# Tuning an antibody Fv against a general stress protein

The target is a general stress protein from Bacteroidota, possibly a single domain of it: MGFFDQLFGKQGGEEQQAALPWQPLRSLNDLEAALAQSENEKIVLFKHSTRCSISSMAKKRLERSWDYAEGQGPKMYFLDLIAYREISNAIAEELGVMHQSPQLIVVQNGQALMDCSHSDIRWEELQAVL

The starting antibody Fv: VH: QVQLVQSGAEVKKPGSSVKVSCKASGGSSKNIRFSWVRQAPGQGLEWMGSIRSIFGTANYAQKFQGRVTITADESTSTAYMELSSLRSEDTAVYYCARDEFLSRGHWGQGTLVTVSS VL: DIQMTQSPSSVSASVGDRVTITCRASQGIYSFLNWYQQKPGKAPKLLIYAASNLASGVPSRFSGSGSGTDFTLTISSLQPEDFATYYCQQWGGIPTFGQGTKVEIK

This is the structural model for those sequences.
């Protein structure tokens, strides 16, 4: 948590990683802007089920593996599948990727470069595409 | 400016096939989604199918399944629609459209296909 | 397939009138609905996408609303160039169009 880091600073010789900077998708306009950003850089879309332990474990695994400095790394977009089914369906339609829950999709120039789901969401596979 | 230019009008006999082309220019040349829509004289719009240029797999309306083939050539930014076993009721203006986010924002000029003996 | 029912099939109106056109989908389509304008001999022109987003270059007198199954296109003050046929089109499933609404000069 950024507050905890501000309060106590860095510990000893171990550096603290910046938290994964999730950007929530809460509207079709948010999705449109994210896809436009993919014209400039690779982006990552993560579809998360807030009520699913597999999805929670995948999310935590990404967060623990995140090793970019603040302001570095790809833009990471987060979709709450339970709250925003419409956006999930729009992602599938726009990218031509069959819906899965949870699902991670790497996008460049409006095109899905890779998608993976469930337990196949792994840091190493994400890094290989970035 | 995105522009779509379609091939010219055609007169066909029943039982033959027609292949209409649609070339996109302006805007991104990659991963274009093309849709085909037709309009018979005095009638409404009818969606036929679509394709993303990069995947090569088309989706078709059930009415046209088995008679229509939609293809795309990403290197030339061109989509094609071929309709086989033509009948007189296939006489129509055939439009291509290029999708933008969640829309069919850019349309070709239309291609009149007349099916007569 | 998802069927789209437009109402009315035609309307006779004067310049300056407010015109309202509705579409009903046979099942829920979220906001996955577009509106098009078509004049005789011309290709359709996109007006509204995703139920309520105004397409580039379209005058602000056009607006769209609705979600789920019931959708509305409104022209707040009809202009001479707005006499045309209007179509809704859903993309919640395999795309289908409504049958069209002709807006005619009174």
């Amino acid at each position: 948590m950024g507050f905890f880091d501000q309060l106590f600073g860095k510990q000893g010789g171990e550096e603290q990683q910046a938290a994964l900077p999730w950007q929530p998708l809460r509207s079709l306009n948010d999705l449109e802007a994210a896809l436009a950003q993919s014209e400039n850089e690779k982006i990552v879309l993560f579809k998360h089920s807030t009520r699913c332990s597999i999805s929670s474990m995948a999310k935590k695994r990404l967060e623990r593996s995140w090793d970019y400095a603040e302001g570095q790394g790809p833009k990471m977009y987060f979709l709450d599948l339970i709250a925003y089914r419409e956006i999930s369906n729009a992602i599938a339609e726009e990218l031509g990727v069959m819906h899965q829950s949870p699902q991670l999709i790497v996008v460049q120039n409006g095109q899905a470069l890779m998608d993976c789901s469930h337990s196949d969401i792994r840091w190493e596979e994400l890094q290989a595409v970035l | 400016q995105v522009q779509l230019v379609q091939s010219g009008a055609e007169v066909k006999k029943p039982g033959s096939s027609v292949k209409v082309s649609c070339k996109a220019s302006g805007g991104s040349s990659k991963n274009i989604r093309f849709s085909w829509v037709r309009q018979a004289p005095g009638q409404g719009l009818e969606w036929m199918g679509s394709i993303r240029s990069i995947f090569g797999t088309a989706n078709y309306a059930q009415k046209f399944q088995g008679r229509v083939t939609i293809t795309a050539d990403e290197s030339t930014s061109t989509a094609y629609m071929e309709l086989s076993s033509l009948r007189s009721e296939d006489t129509a203006v055939y439009y291509c459209a290029r999708d933008e986010f969640l829309s069919r924002g850019h349309w070709g000029q239309g291609t009149l296909v007349t099916v007569s003996s | 397939d998802i069927q789209m029912t437009q109402s009315p099939s035609s309307v006779s109106a004067s310049v300056g009138d407010r015109v309202t056109i509705t579409c009903r989908a046979s099942q829920g389509i979220y906001s996955f609905l577009n509106w098009y304008q078509q004049k005789p001999g011309k290709a359709p022109k996109l007006l509204i996408y995703a139920a309520s987003n105004l397409a580039s270059g379209v005058p602000s007198r056009f607006s769209g609303s609705g979600s789920g199954t019931d959708f509305t296109l409104t022209i707040s003050s009809l202009q001479p160039e707005d006499f045309a046929t209007y179509y809704c089109q859903q993309w919640g499933g395999i795309p289908t169009f409504g049958q069209g609404t002709k807006v005619e000069i009174k």

The site is mostly helical and rich in glutamate. Target Leu28, Leu31 and Leu35 offer a hydrophobic patch beside Glu32, while a second helical stretch presents Glu86, Ala90, Glu93 and Glu94. At the start, CDR-H3 covers the leucines, CDR-L1 sits near Glu86, and arginines from CDR-H1 and CDR-H2 reach Glu93 and Glu94.

All structures and binding changes here are computed, not measured. Antibody residues are marked VH or VL and numbered sequentially along each chain; unmarked residues are the target's. Each round is compared with the working design, the best so far.

## 1. VH Asn31→Ala / VH Arg33→Val / VL Tyr30→Arg

This trio is a large predicted loss and is dropped. No reliable pose emerges, so only the old contacts offer clues. VH Asn31 touches Gln111 and hydrogen-bonds to the Gly110 backbone, VH Arg33 forms a salt bridge with Glu93, and VL Tyr30 lies against Arg85 and Glu86. Valine cannot pair with a carboxylate, and the incoming arginine may be repelled by Arg85, but these effects cannot be separated.

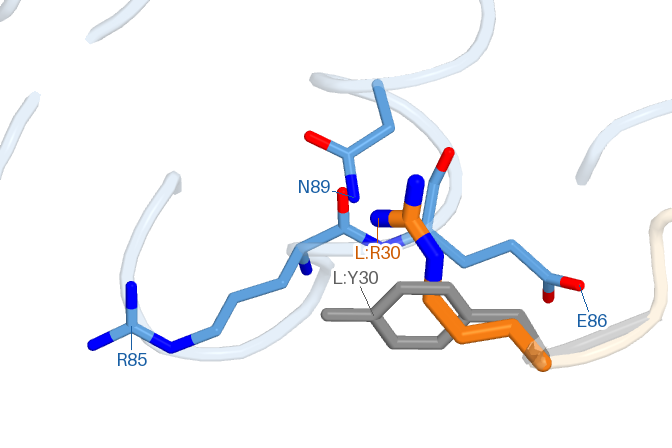
VL Tyr30→Arg laid onto the earlier pose near Arg85, Glu86 and Asn89, with the old side chain gray, the new one orange and target residues blue. Throughout, dashed lines are the polar contacts of just the one model drawn; the text counts only contacts that most of the models share.

## 2. VL Phe32→Tyr / VL Gly93→Pro

The pair is predicted to strengthen binding and becomes the working design. VL Phe32 rests against Glu86, Asn89 and Ala90. Tyrosine keeps a ring there and adds hydrogen bonds to the backbone of Glu86 and Ala90. VL Pro93 only grazes Glu93, though it may stiffen CDR-L3 in place of a flexible glycine. Either mutation could account for the gain.

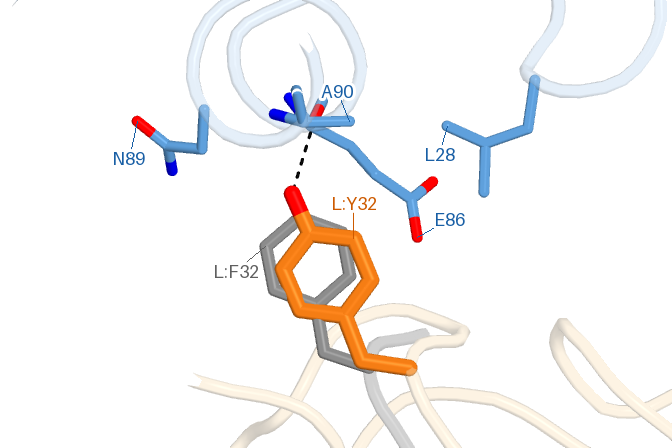
VL Phe32→Tyr with target Leu28, Glu86, Asn89 and Ala90.

## 3. VH Glu100→Lys / VH Phe101→Leu / VL Tyr32→Met

This variant ranks far worse, has no dependable pose, and is discarded. VH Phe101 spans Leu28, Leu31, Glu32, Leu35 and Glu94, a surface that a smaller leucine may cover poorly. Methionine also removes the ring at VL 32. Reversing the charge of VH Glu100, at the fringe of Glu94, looks sensible on an acidic site, but any benefit is hidden.

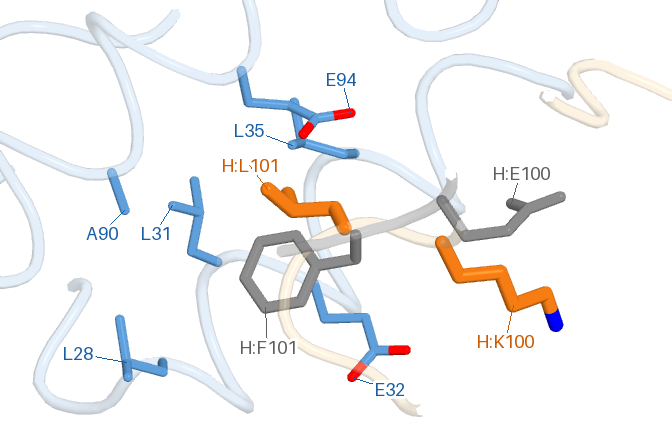
VH Phe101→Leu and VH Glu100→Lys with target Leu28, Leu31, Glu32, Leu35, Ala90 and Glu94.

## 4. VH Ser103→Arg

Predicted binding is essentially unchanged, so serine stays. It has no steady target contact, whereas arginine reaches from CDR-H3 to form a salt bridge with Glu32. VL Tyr30 picks up Asn89, but VL Tyr49 stops leaning on Glu32. The new bridge may simply be offset by the contact it displaces.

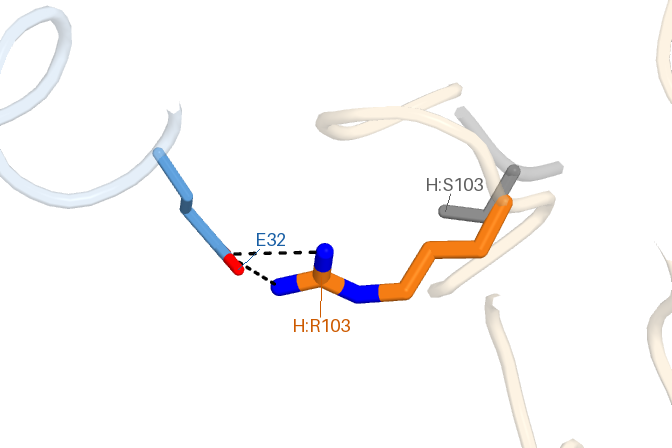
VH Ser103→Arg with target Glu32.

## 5. VH Lys30→Ser / VH Asp99→Ala

Together these are expected to hurt, and the pair is not kept. VH Lys30 only brushes Asn109 and Gln111, and VH 99 has no steady contact as either residue. Yet the pose shifts: VH Phe101 leaves Leu28, and VH Leu102 loses both its packing and its backbone hydrogen bond with Glu94. The cost seems to be indirect, through the seating of CDR-H3.

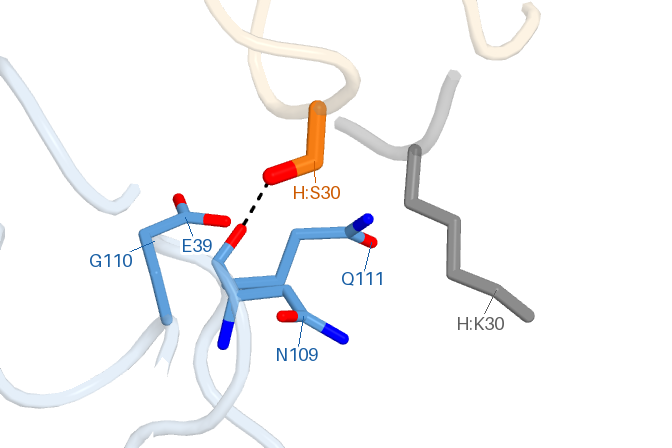
VH Lys30→Ser with target Glu39, Asn109, Gly110 and Gln111.

## 6. VH Lys30→Ser / VH Arg104→Leu / VH Gly105→Ala

The result is a predicted gain, and all three mutations carry forward. VH Ser30 just skims Gln111, VH 104 and 105 make no steady target contact before or after, and VH Asn31 loses its hydrogen bond to Gly110. The contacts do not explain the improvement. Leucine and alanine might settle the base of CDR-H3, but that is conjecture.

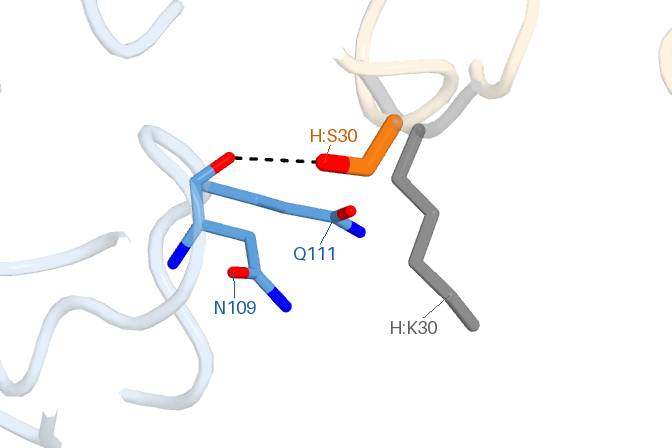
VH Lys30→Ser with target Asn109 and Gln111.

## 7. VH Ser103→Arg

On the updated working design, this mutation ranks worse and is set aside. The salt bridge with Glu32 forms again, as does the contact between VL Tyr30 and Asn89. This time VH Arg33 loses its bridge to Glu93, and VH Leu102 lifts off Ala90. An exposed salt bridge competes with water, which may be why it brings no net benefit on either background.

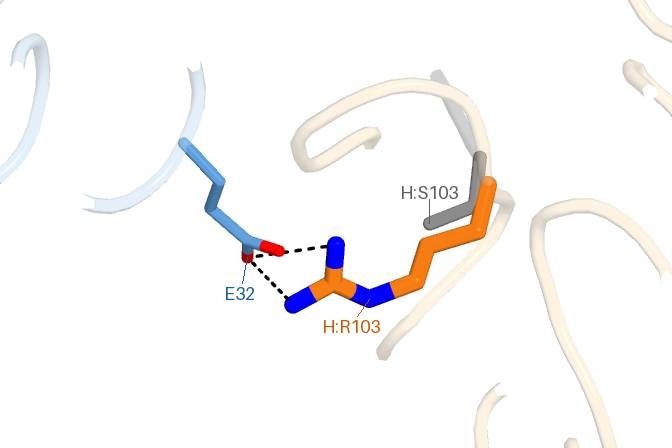
VH Ser103→Arg with target Glu32.

## 8. VL Tyr49→Trp / VL Gly92→Tyr

These mutations are predicted to weaken binding sharply, and neither is retained. VL Tyr49, a framework residue, hydrogen-bonds to Glu32. Tryptophan contacts Leu28 and Glu32 but lacks that bond. VL Tyr92 finds no steady partner where glycine grazed Glu93.

New contacts appear, including VL Ala50 with Leu28, but VH Leu102 moves toward Glu93 and gives up Leu28, Ala90 and its backbone bond to Glu94. The added bulk may be pushing CDR-H3 out of place.

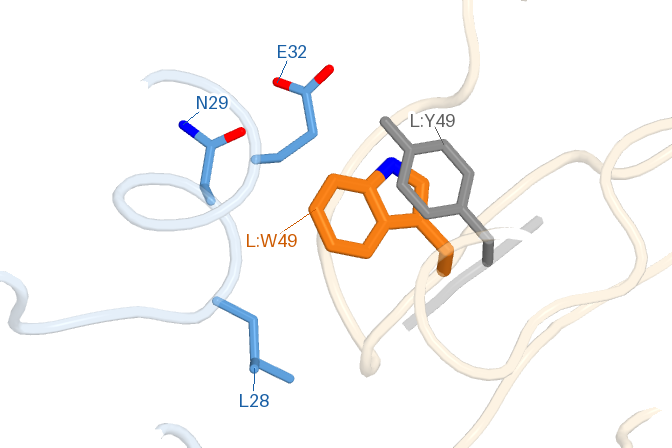
VL Tyr49→Trp with target Leu28, Asn29 and Glu32.

## 9. VH Phe55→Asn

The variant ranks about level, leaving the working design as it is. VH Phe55 in CDR-H2 makes only glancing contact with Leu95 and Gly96, and asparagine makes no steady contact. This ring appears to contribute little at the edge of the site.

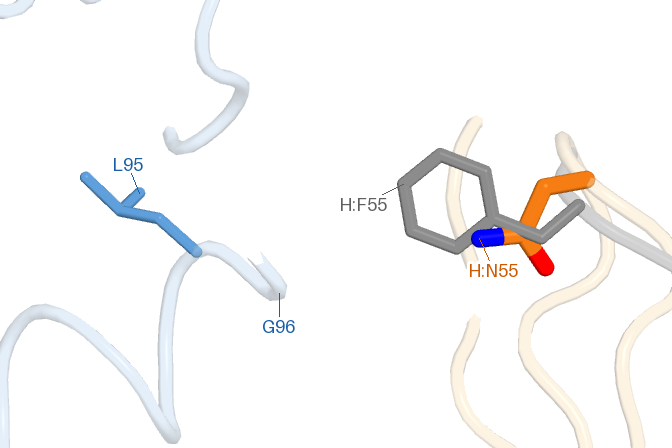
VH Phe55→Asn with target Leu95 and Gly96.

## 10. VH Asp99→Gly / VL Tyr32→Lys / VL Asn53→Gln

A steep predicted loss rules this set out, and no trustworthy pose is found. Lysine could complement Glu86, but it lacks the flat ring that VL Tyr32 lays against that residue and Leu28. The longer glutamine may miss the hydrogen bond from VL Asn53 to Asn29, and glycine could loosen CDR-H3. Blame cannot be assigned, though this and round 3 both remove the ring at VL 32.

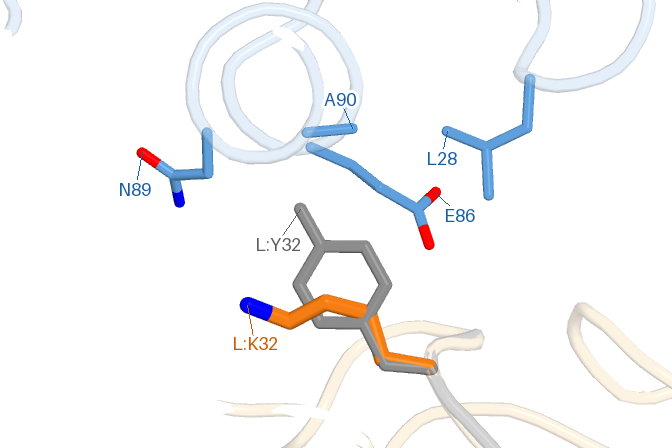
VL Tyr32→Lys laid onto the earlier pose near Leu28, Glu86, Asn89 and Ala90.

## 11. VH Asp99→Ala

This mutation is expected to help and joins the working design. VH 99 still has no steady target contact, but VH Arg33 switches its salt bridge from Glu93 to Glu94, VL Trp91 gains a hydrogen bond to Glu94, and VH Leu102 leaves Ala90.

Removing a negative charge may free VH Arg33 to engage Glu94. Context matters, however: VH Ser30 and Ala99 ranked worse together in round 5, before VH Leu104 and Ala105 were present. Those two may help the loop accommodate the change.

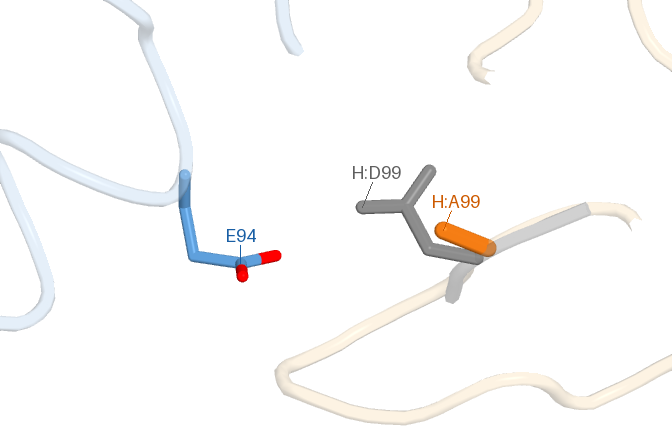
VH Asp99→Ala with target Glu94.

## 12. VH Arg52→His / VH Leu102→Asp / VL Asn53→Arg

The combination is expected to hurt badly and is dropped, with no credible pose to inspect. VH Arg52 hydrogen-bonds to the backbone of Glu93 and Glu94, which a shorter histidine may not reach. Aspartate puts a negative charge where VH Leu102 nestles against Leu28 and Glu94, a poor match for both. The bond from VL Asn53 to Asn29 is also at risk. Any of these could contribute.

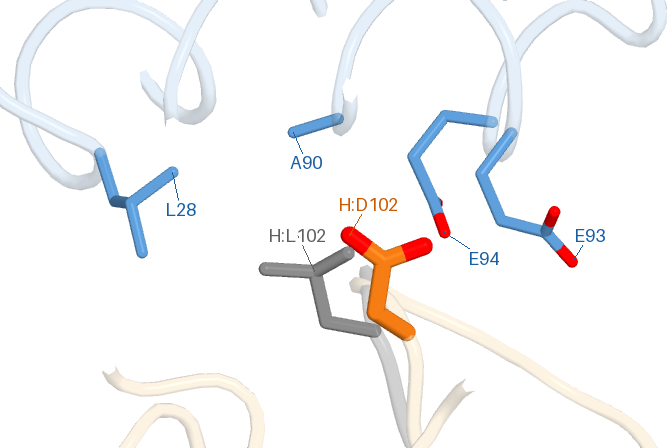
VH Leu102→Asp laid onto the earlier pose near Leu28, Ala90, Glu93 and Glu94.

## 13. VL Tyr32→Phe

Reverting this residue makes no clear predicted difference, and tyrosine remains. Phenylalanine loses the hydrogen bonds to the Glu86 and Ala90 backbone, but still covers both residues and Leu28, and adds Asn89. VH Leu102 regains Ala90, while VL Trp91 loses its bond to Glu94. The ring seems to matter more than the hydroxyl, hinting that the gain in round 2 may owe something to VL Pro93.

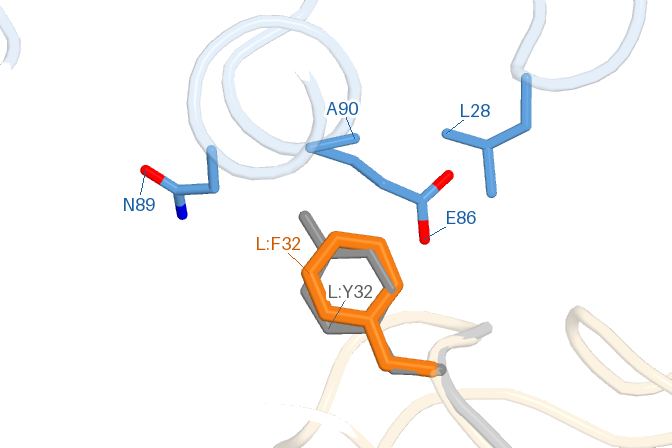
VL Tyr32→Phe with target Leu28, Glu86, Asn89 and Ala90.

## 14. VL Tyr49→His

Histidine is predicted to weaken binding, so tyrosine is kept. Both rings touch Glu32 and hydrogen-bond to it. The bond from VL Trp91 to Glu94 disappears, but that also happened without penalty in round 13. The contacts leave this loss largely unexplained; the smaller, more polar ring may fit less well.

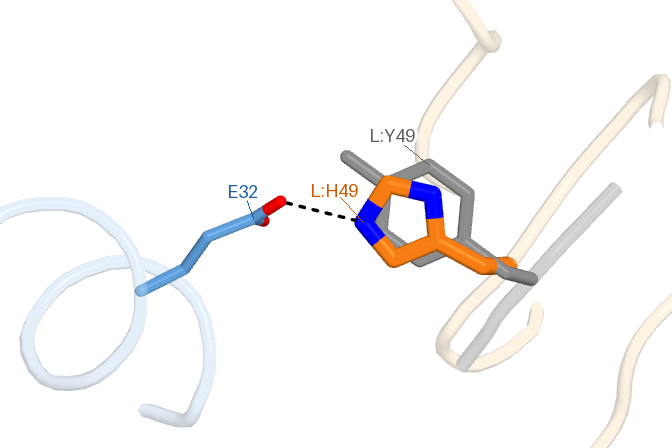
VL Tyr49→His with target Glu32.

## 15. VH Leu102→Met

Methionine ranks about the same and is not adopted. It preserves the contacts with Leu28 and Glu94, including the backbone hydrogen bond, and also reaches Ala90. Either hydrophobic side chain appears to fill this space adequately.

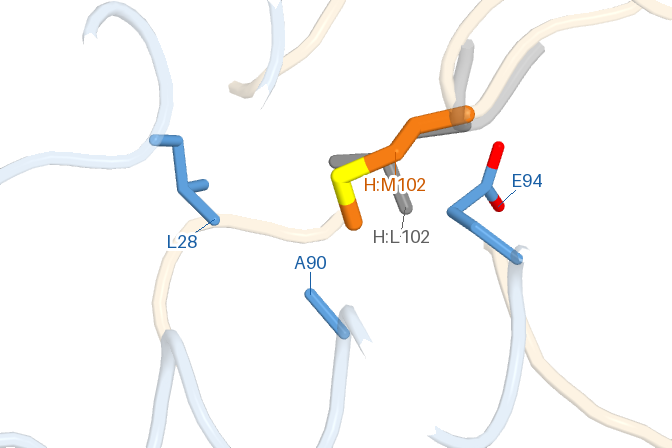
VH Leu102→Met with target Leu28, Ala90 and Glu94.

## The final design

The best design overall comes from round 11: VH: QVQLVQSGAEVKKPGSSVKVSCKASGGSSSNIRFSWVRQAPGQGLEWMGSIRSIFGTANYAQKFQGRVTITADESTSTAYMELSSLRSEDTAVYYCARAEFLSLAHWGQGTLVTVSS VL: DIQMTQSPSSVSASVGDRVTITCRASQGIYSYLNWYQQKPGKAPKLLIYAASNLASGVPSRFSGSGSGTDFTLTISSLQPEDFATYYCQQWGPIPTFGQGTKVEIK

It carries VH Lys30→Ser / Asp99→Ala / Arg104→Leu / Gly105→Ala and VL Phe32→Tyr / Gly93→Pro. It ranks far better than the start, with a confidently predicted interface. Of the mutated residues, only VL Tyr32 makes substantial target contact.

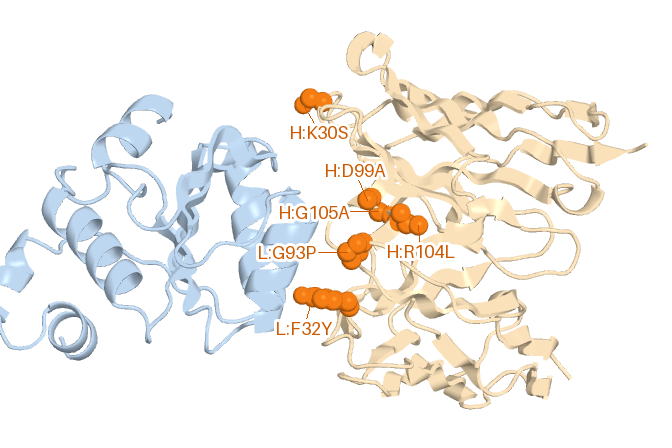
The final complex, with the target pale blue, the binder pale orange and side chains that differ from the start shown as orange spheres.

## What this target wants

The predictions favor a hydrophobic CDR-H3 tip, with VH Phe101 over Leu28, Leu31 and Leu35, and leucine or methionine at VH 102, its backbone bonded to Glu94. They also favor an aromatic ring at VL 32, either tyrosine or phenylalanine, and tyrosine at VL 49 beside Glu32.

Around that core, the best model has VH Arg33, VH Arg52 and VL Trp91 engaging Glu94, VL Tyr30 and Ser31 meeting Glu86, and VL Asn53 bonded to Asn29, though none of these is tested alone. Alanine is preferred to aspartate at VH 99 once VH Leu104 and Ala105 are in place, while VH 55 tolerates a polar replacement.

Arginine at VH 103 and histidine at VL 49 bring no predicted benefit and can cost. Combinations that remove the central rings or the arginines facing the glutamates, put an acid at VH 102, or add bulk at VL 49 and 92 all rank far worse and are best avoided.